# Substitutions in an antibody Fv against an Alexandrium rhodanese domain-containing protein

The target was a rhodanese domain-containing protein from Alexandrium, possibly a single domain of the full protein.

Target sequence: MVAFQESVKWDDGFEGLFGKEGLVLLDVRNPGEVEEKPHDDSVNVPCKMGDDPSEVMKAAIDDGKIPSDVNAPIIVFCAVGGRSARAVEALRGLGYKQVMNGGGADGVKKAKAAQP

Starting Fv: VH: DVQLQESGPSLVKPSQTLSLTCSVTGDSITSRLWSWIRKFPGNRLEYMGYVSFYGITKYNPSLKSRISITRDTSKNQYYLDLNSVTTEDTATYYCANYAGPYWGQGTLVTVSA VL: DIVLTQSPATLSVTPGNSVSLSCRASQSVGKMLHWYQQKSHESPRLLIKFVSDSLSGIPSRFSGSGSGTDFTLSINSVETEDFGMYFCQQRALFPHTFGGGTKLEIK

Backbone model:
């Protein structure tokens, strides 16, 4: 009964970041969502709709969960792309140059598996 | 309350290895990233490198062949080794956490014959 | 390496007056720009992170602004305890680098 969940919001061309050295897959879902539907090789930094995404991203940078190198390639995703769009906008506001919204976790997993 | 303390020799001869210890209390060294930074005479600060909570290191390219940062999680300490020192390595050496609010007191190391 | 140029090198001020300290980066650092104070025989003290975020316990007379390549630390109504060195630091590109510092001294 686990259905594929379509992305609602994403950045066209996010797949172009796969294969880049140092790529970070940033999962901004809540811990319960990650436990129910794990996403391999990702870093979980929960960013709820009620959070200030800039403050969440800054804390993650300080903790070393997100590289402080603004050229680091980052694909941000959540369940359907809404929370990740806010996180992407926050990271771009901090100066990140290669950060893109991958949309939902299922879509990102599918796109990763399609890479050569 | 996180506290850091540098220890080691204050005088090192040219060509020797400078070895310093940072002792951390109030937090586990596996929970943060940790740095070494030095301040030269004349107030120039240089970021030397860091070690991650997984033990992965990153070194300033200007020091890559001479620098080693290691840690001992059982002692809650991390270390700086700087090989083949010259008088230009005379500086105050600080340990600090990666994000910067916690710094040791600093230790002056003089490199002299 | 990203070069941070601080100006002026020395700033003489009478307590009670306000000052601004400049930090310019050789290329964009986004908002990955932080400010430290260092008094004689003390460790650097982080005042402001991410351009404008004050740390707990930092007096409200300190504030930061800017983005990209041009950054300012402002001190409203300088107090005698504020005299010392001020450094900017970027963490946008490794190696992280510091500016050359501004010495704030009594006029």
């Amino acid at each position: 009964m686990v259905a594929f969940q379509e992305s609602v919001k994403w950045d066209d061309g996010f797949e172009g970041l796969f294969g880049k050295e140092g790529l970070v897959l940033l999962d901004v879902r809540n811990p319960g969502e990650v436990e129910e539907k794990p996403h391999d090789d990702s870093v979980n930094v929960p960013c709820k709709m009620g959070d200030d995404p800039s403050e969440v991203m800054k804390a993650a940078i300080d903790d070393g969960k997100i590289p402080s190198d603004v050229n680091a390639p980052i694909i941000v995703f959540c369940a359907v792309g809404g929370r990740s769009a806010r996180a992407v906008e926050a990271l771009r506001g901090l100066g990140y140059k290669q950060v893109m919204n991958g949309g939902g976790a299922d879509g990102v997993k599918k796109a990763k598996a399609a890479q050569p | 309350d996180v506290q850091l303390q540098e220890s080691g020799p204050s005088l090192v001869k040219p060509s020797q290895t400078l070895s310093l210890t940072c002792s951390v209390t109030g937090d586990s060294i596996t929970s943060r990233l940790w740095s070494w930074i030095r301040k030269f005479p004349g107030n120039r600060l240089e970021y030397m490198g860091y070690v991650s909570f997984y033990g992965i290191t990153k070194y300033n390219p200007s020091l890559k062949s001479r620098i080693s940062i290691t840690r001992d999680t059982s002692k809650n300490q991390y270390y700086l080794d700087l090989n083949s020192v010259t008088t230009e390595d005379t500086a105050t050496y600080y340990c600090a956490n990666y994000a910067g609010p916690y710094w040791g007191q600093g230790t002056l190391v003089t490199v002299s014959a | 390496d990203i070069v941070l140029t601080q100006s002026p090198a020395t700033l003489s001020v009478t307590p009670g007056n306000s000052v601004s300290l400049s930090c310019r980066a050789s290329q964009s650092v986004g908002k990955m720009l932080h400010w430290y104070q260092q008094k004689s025989h003390e460790s650097p003290r982080l005042l402001i992170k991410f351009v404008s975020d004050s740390l707990s316990g930092i007096p409200s007379r300190f504030s930061g602004s800017g983005s990209g390549t041009d950054f300012t630390l402002s001190i409203n109504s300088v107090e005698t305890e504020d005299f010392g060195m001020y450094f900017c630091q970027q963490r946008a590109l490794f190696p992280h680098t510091f500016g050359g510092g501004t010495k704030l001294e009594i006029k």

Numbering is sequential along each chain rather than by an antibody scheme. The target site comprised helical residues Glu55, Lys58, Ile61, Asp62, Asp63, Gly93 and Leu94, and loop residues Gly64, Ser68 to Asn71, and Gly95 to Lys97. All structures and binding effects here were computed and would need confirming by experiment.

## Round 1: VL Gly30→Leu and Leu93→Gly

VL Gly30→Leu with Leu93→Gly was strongly disfavored by the calculation. Gly30 in CDR-L1 had only grazed target Leu94 and Gly95, as had Leu93 in CDR-L3 at target Asp69 and Asn71. The variant could not be placed reliably, and neither substitution could be singled out. The starting design remained the parent sequence.

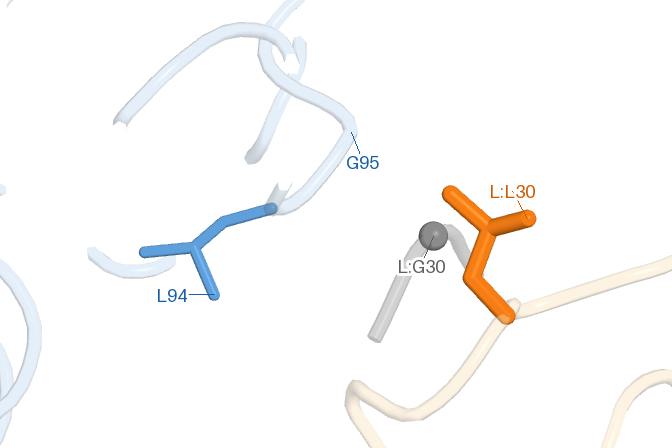
VL Gly30→Leu near target Leu94 and Gly95, with the old side chain gray, the new one orange and target residues blue. Each close-up shows one of several predicted models, with close polar atoms joined by dashes; a bond that most other predictions lack is treated as absent in the text.

## Round 2: VL Ala92→Gly

VL Ala92→Gly increased predicted affinity. This CDR-L3 alanine had rested against target Val70 while their backbones shared a hydrogen bond. Glycine kept the bond and gave up the packing, suggesting that the methyl group had crowded a close backbone approach. Gly92 entered the parent sequence.

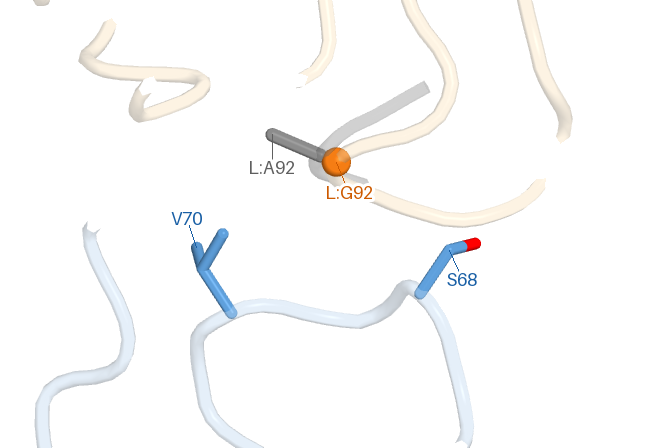
VL Ala92→Gly beside target Ser68 and Val70.

## Round 3: VL Phe50→Gly and Gly92→Lys

With VL Phe50→Gly and Gly92→Lys, predicted affinity decreased sharply. Phe50 in CDR-L2 had lain against target Lys58, Ile61 and Asp62, and Gly92 had bonded to the backbone of target Val70. No dependable arrangement emerged, perhaps through loss of the ring, crowding by lysine, or both. The pair was dropped.

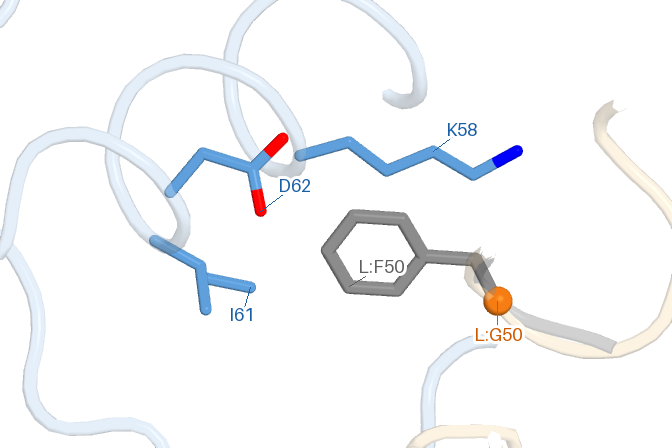
VL Phe50→Gly overlaid on the parent pose, with target Lys58, Ile61 and Asp62.

## Round 4: VL Gly92→Asp

The calculation strongly disfavored VL Gly92→Asp, and glycine stayed. The variant's position was too uncertain to assign contacts. Aspartate plausibly brought bulk and a hard-to-bury charge to the spot where the binder's backbone met that of target Val70.

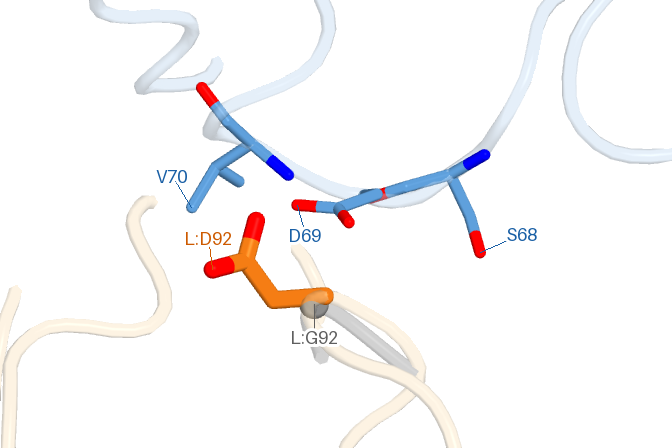
VL Gly92→Asp overlaid on the parent pose, with target Ser68, Asp69 and Val70.

## Round 5: VL Met32→Leu

VL Met32→Leu was favored by the calculation. In CDR-L1, methionine had contacted target Val70 and Tyr96; leucine kept both and also reached Ser68 and Leu94. Its branched, less flexible side chain probably fitted this largely hydrophobic patch more snugly. The gain came despite the loss of a hydrogen bond from VH Tyr98 to target Ser68, and Leu32 was carried forward.

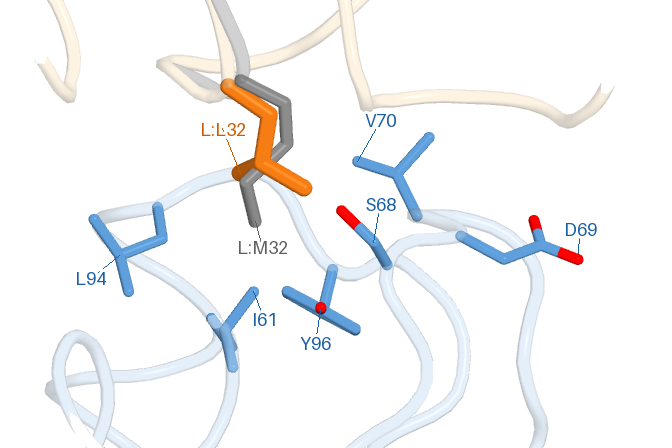
VL Met32→Leu among target Ile61, Ser68, Val70, Leu94 and Tyr96.

## Round 6: VL Phe50→Arg

Predicted affinity fell steeply with VL Phe50→Arg, so the parent sequence stood. The ring's packing against target Lys58, Ile61 and Asp62 gave way to an unresolved interface. Arginine might in principle have paired with Asp62, but it likely offered a poorer nonpolar surface and put positive charge near Lys58.

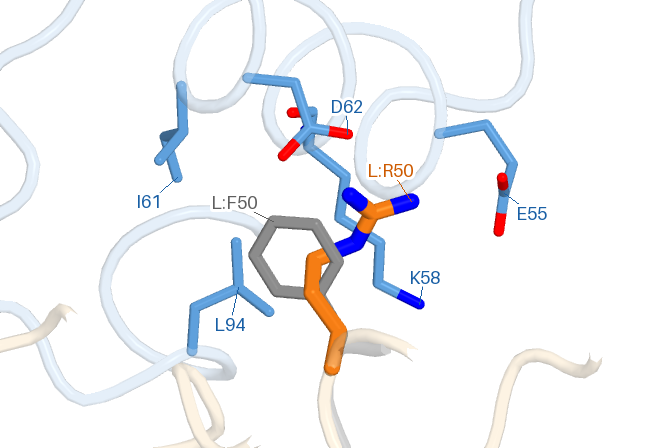
VL Phe50→Arg overlaid on the parent pose, with target Glu55, Lys58, Ile61 and Asp62.

## Round 7: VL Phe50→Lys

VL Phe50→Lys was heavily disfavored by the calculation and was discarded. Again no trustworthy complex resulted. A flexible chain with a charged tip apparently could not replace the flat ring lying across target Lys58, Ile61 and Asp62.

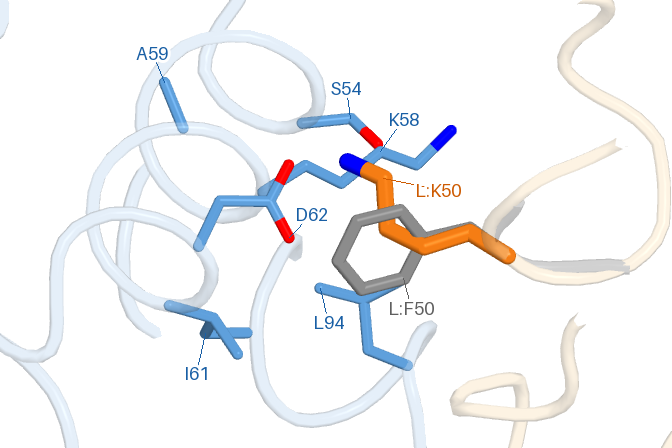
VL Phe50→Lys overlaid on the parent pose, with target Lys58, Ile61, Asp62 and Leu94.

## Round 8: VL Arg91→Lys and Leu93→Gly

Together, VL Arg91→Lys and Leu93→Gly increased predicted affinity, and both joined the parent sequence. Arg91 had formed a salt bridge with target Asp62 and a backbone hydrogen bond to Ser68, while VL Leu93 had brushed target Ser68, Asp69 and Asn71. Both new residues only skimmed Ser68 and Asp69.

Elsewhere, VH Leu33 gained packing against target Asp63 and VH Tyr98 against target Asp62, while VL Phe50 lost its contact with target Ile61. A less bulky CDR-L3 may have let VH settle closer, though the gain could not be assigned to either substitution.

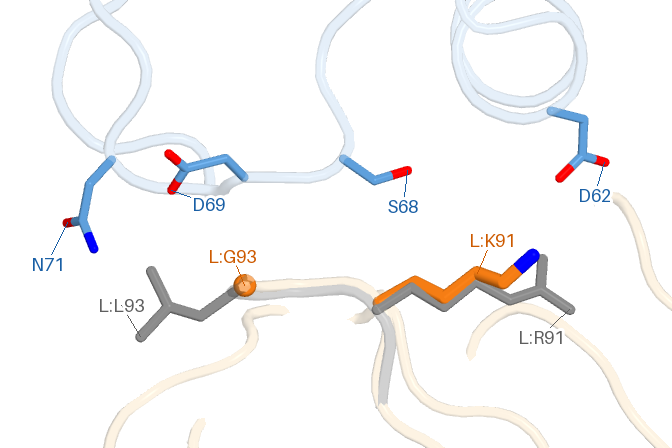
VL Arg91→Lys and Leu93→Gly near target Asp62, Ser68, Asp69 and Asn71.

## Round 9: VL Gly30→Asp and Lys91→Leu

VL Gly30→Asp with Lys91→Leu caused a large decrease in predicted affinity, and neither was kept. Gly30 had lightly touched target Val70, Leu94 and Gly95, and Lys91 had been similarly peripheral at target Ser68 and Asp69. The variant had no reliable placement, and these faint contacts did not explain the loss.

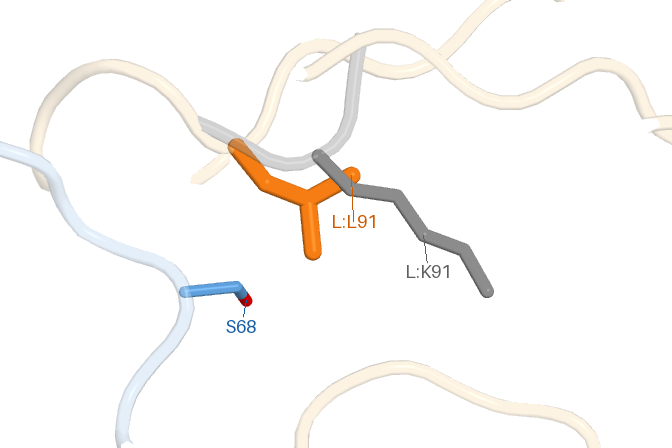
VL Lys91→Leu beside target Ser68.

## Round 10: VH Leu33→Phe and Ala99→Glu

The calculation disfavored VH Leu33→Phe with Ala99→Glu, leaving the parent sequence unchanged. In CDR-H1, phenylalanine leaned on target Gly64 where leucine had met Asp63. In CDR-H3, glutamate kept alanine's contact with target Asp62, and VL Phe50 regained target Ile61. Repulsion between the glutamate and Asp62 was a plausible cost, but was not tested alone.

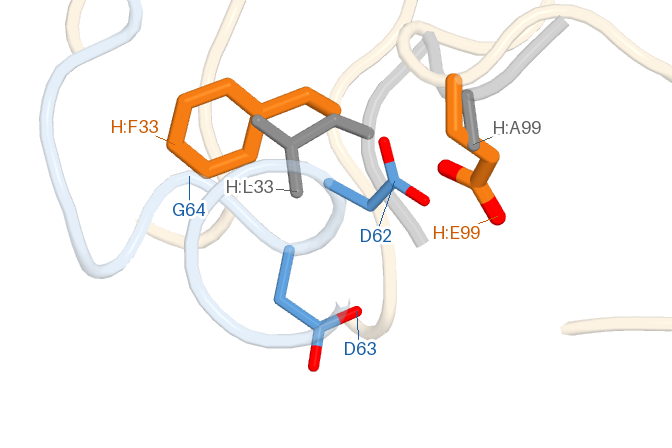
VH Leu33→Phe and Ala99→Glu near target Asp62, Asp63 and Gly64.

## Round 11: VL Phe50→Glu

VL Phe50→Glu greatly decreased predicted affinity and was set aside. Phenylalanine had covered target Lys58 and Asp62, whereas the variant found no convincing orientation. With both charge signs now disfavored here, lost nonpolar packing seemed a likelier cause than any particular repulsion.

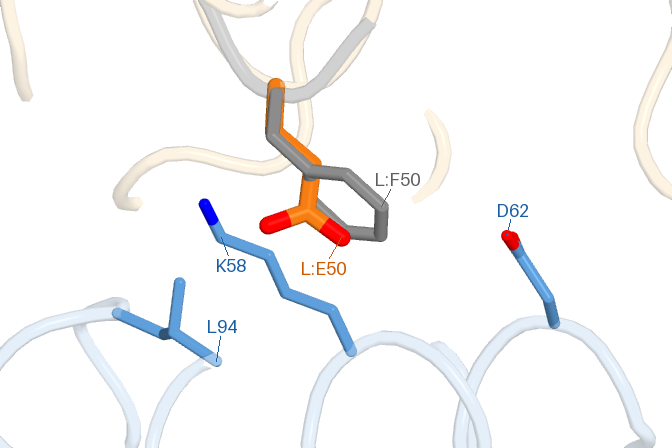
VL Phe50→Glu overlaid on the parent pose, with target Lys58, Asp62 and Leu94.

## Round 12: VL Leu32→Tyr and Phe50→Ile

The combination of VL Leu32→Tyr and Phe50→Ile was strongly disfavored by the calculation and was not retained. Its contacts could not be defined. Tyrosine may have been too large for leucine's place against target Ser68, Val70 and Tyr96, or isoleucine may have matched target Lys58 and Asp62 less well than a ring.

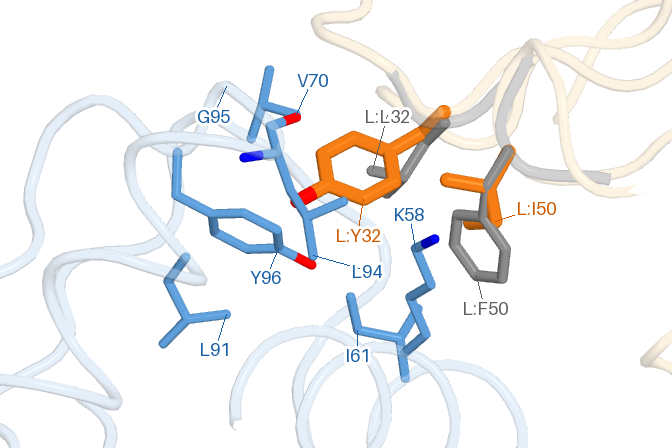
VL Leu32→Tyr and Phe50→Ile overlaid on the parent pose, with target Lys58, Ile61, Val70, Leu94 and Tyr96.

## Round 13: VL Gly30→Ser and Leu32→Gly

After VL Gly30→Ser and Leu32→Gly, predicted affinity dropped far below that of the parent sequence, which was kept. No credible pose was obtained. Removing leucine presumably left target Ser68, Val70 and Tyr96 uncovered, although serine near target Leu94 and Gly95 could also have contributed.

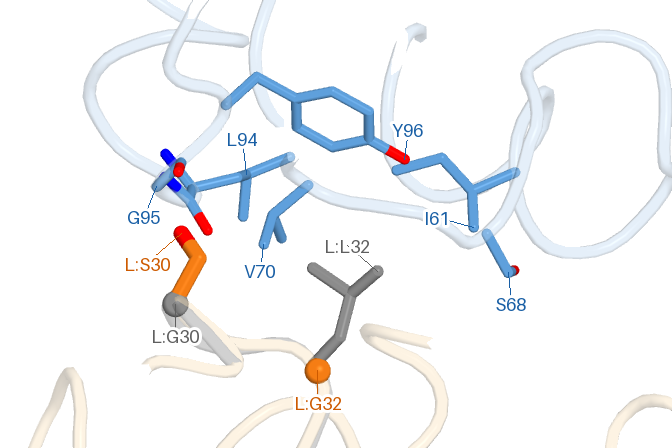
VL Gly30→Ser and Leu32→Gly overlaid on the parent pose, with target Ser68, Val70, Leu94, Gly95 and Tyr96.

## Round 14: VL Gly92→Ser

VL Gly92→Ser sharply decreased predicted affinity, so glycine remained. Serine preserved the backbone hydrogen bond with target Val70 and added packing against it, much as alanine had. The extra contact probably reflected crowding, perhaps worsened by partial burial of a hydroxyl.

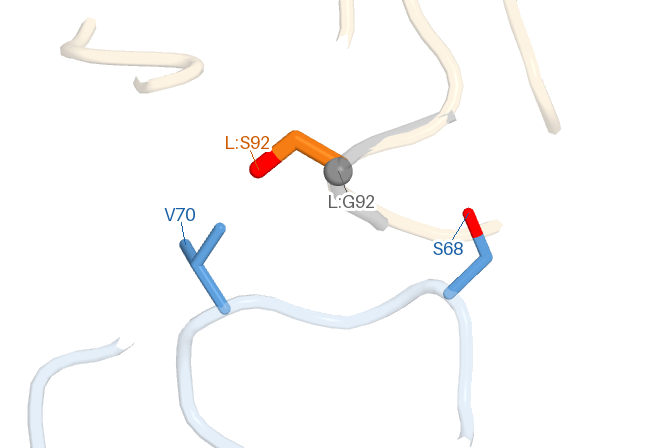
VL Gly92→Ser beside target Ser68 and Val70.

## Round 15: VH Phe53→Leu and Tyr98→Glu

VH Phe53→Leu with Tyr98→Glu left predicted affinity essentially unchanged, and the pair was not adopted. Phe53 in CDR-H2 had packed against target Asp63, which leucine scarcely reached. Tyr98 had rested on target Asp62, while glutamate made no persistent contact. These aromatic contacts seemed to contribute little, unless the substitutions offset each other.

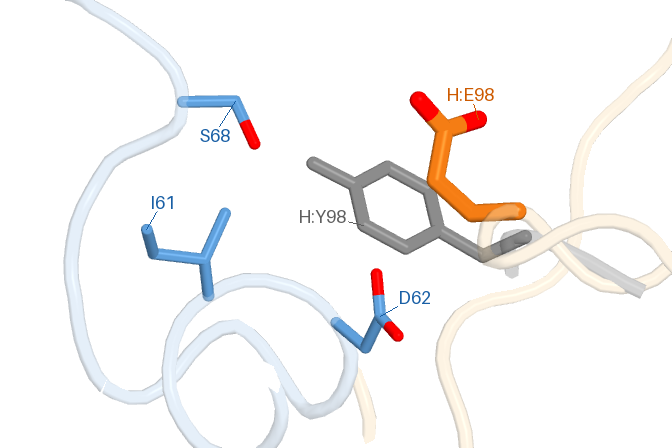
VH Tyr98→Glu near target Ile61, Asp62 and Ser68.

## Round 16: VL Phe50→Asp

The calculation heavily disfavored VL Phe50→Asp, and phenylalanine was retained. The binding geometry was left uncertain. A short carboxylate probably could not reproduce the ring's packing on target Lys58 and Asp62, consistent with the other charged replacements.

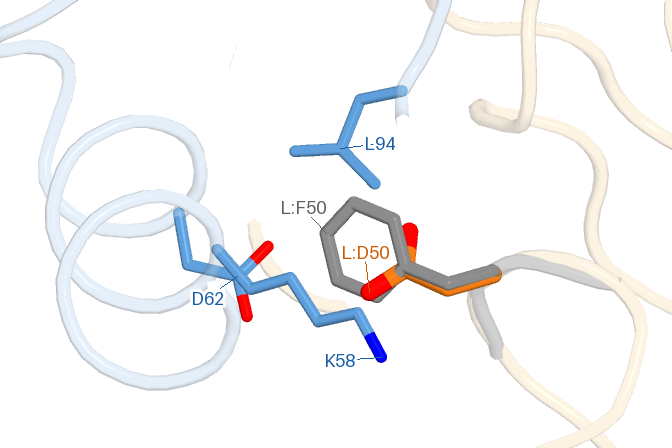
VL Phe50→Asp overlaid on the parent pose, with target Lys58, Asp62 and Leu94.

## Round 17: VL Gly30→Thr

VL Gly30→Thr produced a large decrease in predicted affinity and was rejected. Where glycine had grazed the target, threonine hydrogen-bonded to the Leu94 backbone and pressed on Gly95. However, the pose shifted: VL Lys31 lost its backbone hydrogen bond and packing with target Leu94, and VL Leu32 lost target Ser68. Glycine apparently left room for its neighbors to seat, which would also fit the paired results with leucine, aspartate and serine here.

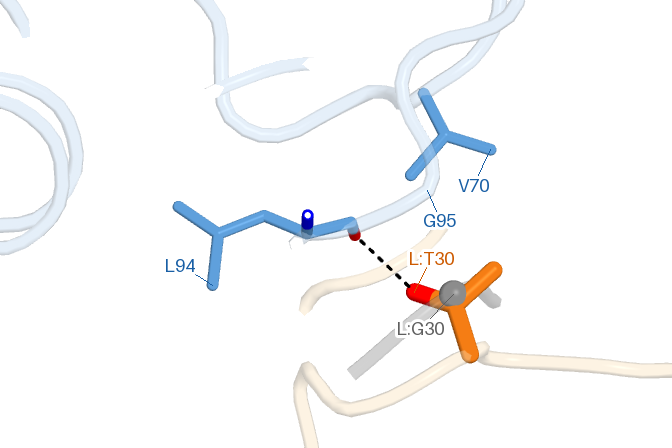
VL Gly30→Thr beside target Val70, Leu94 and Gly95.

## The final design and what the predictions favor

The best design came from round 8 and carried VL Met32→Leu, Arg91→Lys, Ala92→Gly and Leu93→Gly. Its predicted affinity was far above that of the start, and its interface was modelled with confidence.

Final Fv: VH: DVQLQESGPSLVKPSQTLSLTCSVTGDSITSRLWSWIRKFPGNRLEYMGYVSFYGITKYNPSLKSRISITRDTSKNQYYLDLNSVTTEDTATYYCANYAGPYWGQGTLVTVSA VL: DIVLTQSPATLSVTPGNSVSLSCRASQSVGKLLHWYQQKSHESPRLLIKFVSDSLSGIPSRFSGSGSGTDFTLSINSVETEDFGMYFCQQKGGFPHTFGGGTKLEIK

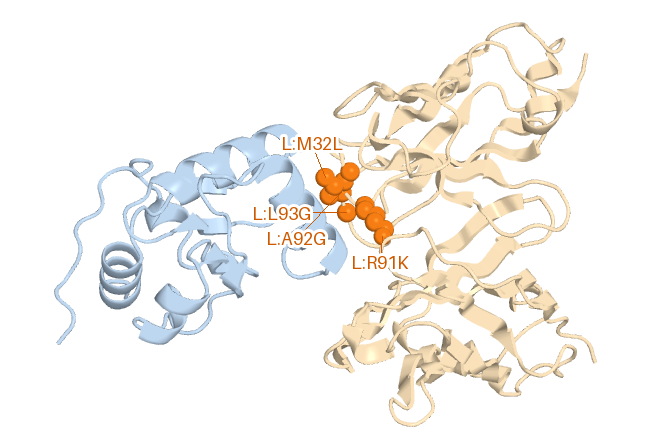
The final complex, with the target pale blue, the binder pale orange and side chains differing from the start as orange spheres.

The predictions favored an interface carried mainly by VL, with backbone hydrogen bonds from VL Lys31 to target Leu94 and from VL Gly92 to target Val70. Glycine was preferred at VL 30 and 92, probably because it allowed these close approaches. Leucine at VL 32 suited target Val70 and Tyr96, and phenylalanine at VL 50 was preferred over every replacement tried against target Lys58 and Asp62. VL Lys91 and Gly93 were favored as a pair.

Salt bridges from VL Lys49 to target Asp62 and from VL Asp53 to target Lys58 persisted but were never varied, nor was the like-charge approach of VL Asp53 to target Glu55. VH Leu33, Phe53, Tyr98 and Ala99 covered target Asp62 and Asp63, with the two aromatics appearing the more replaceable.

The predictions argued against charge at VL 50, side chains at VL 30 or 92 even when they added contacts, and, less certainly, large size changes at VL 32 or an acid at VH 99.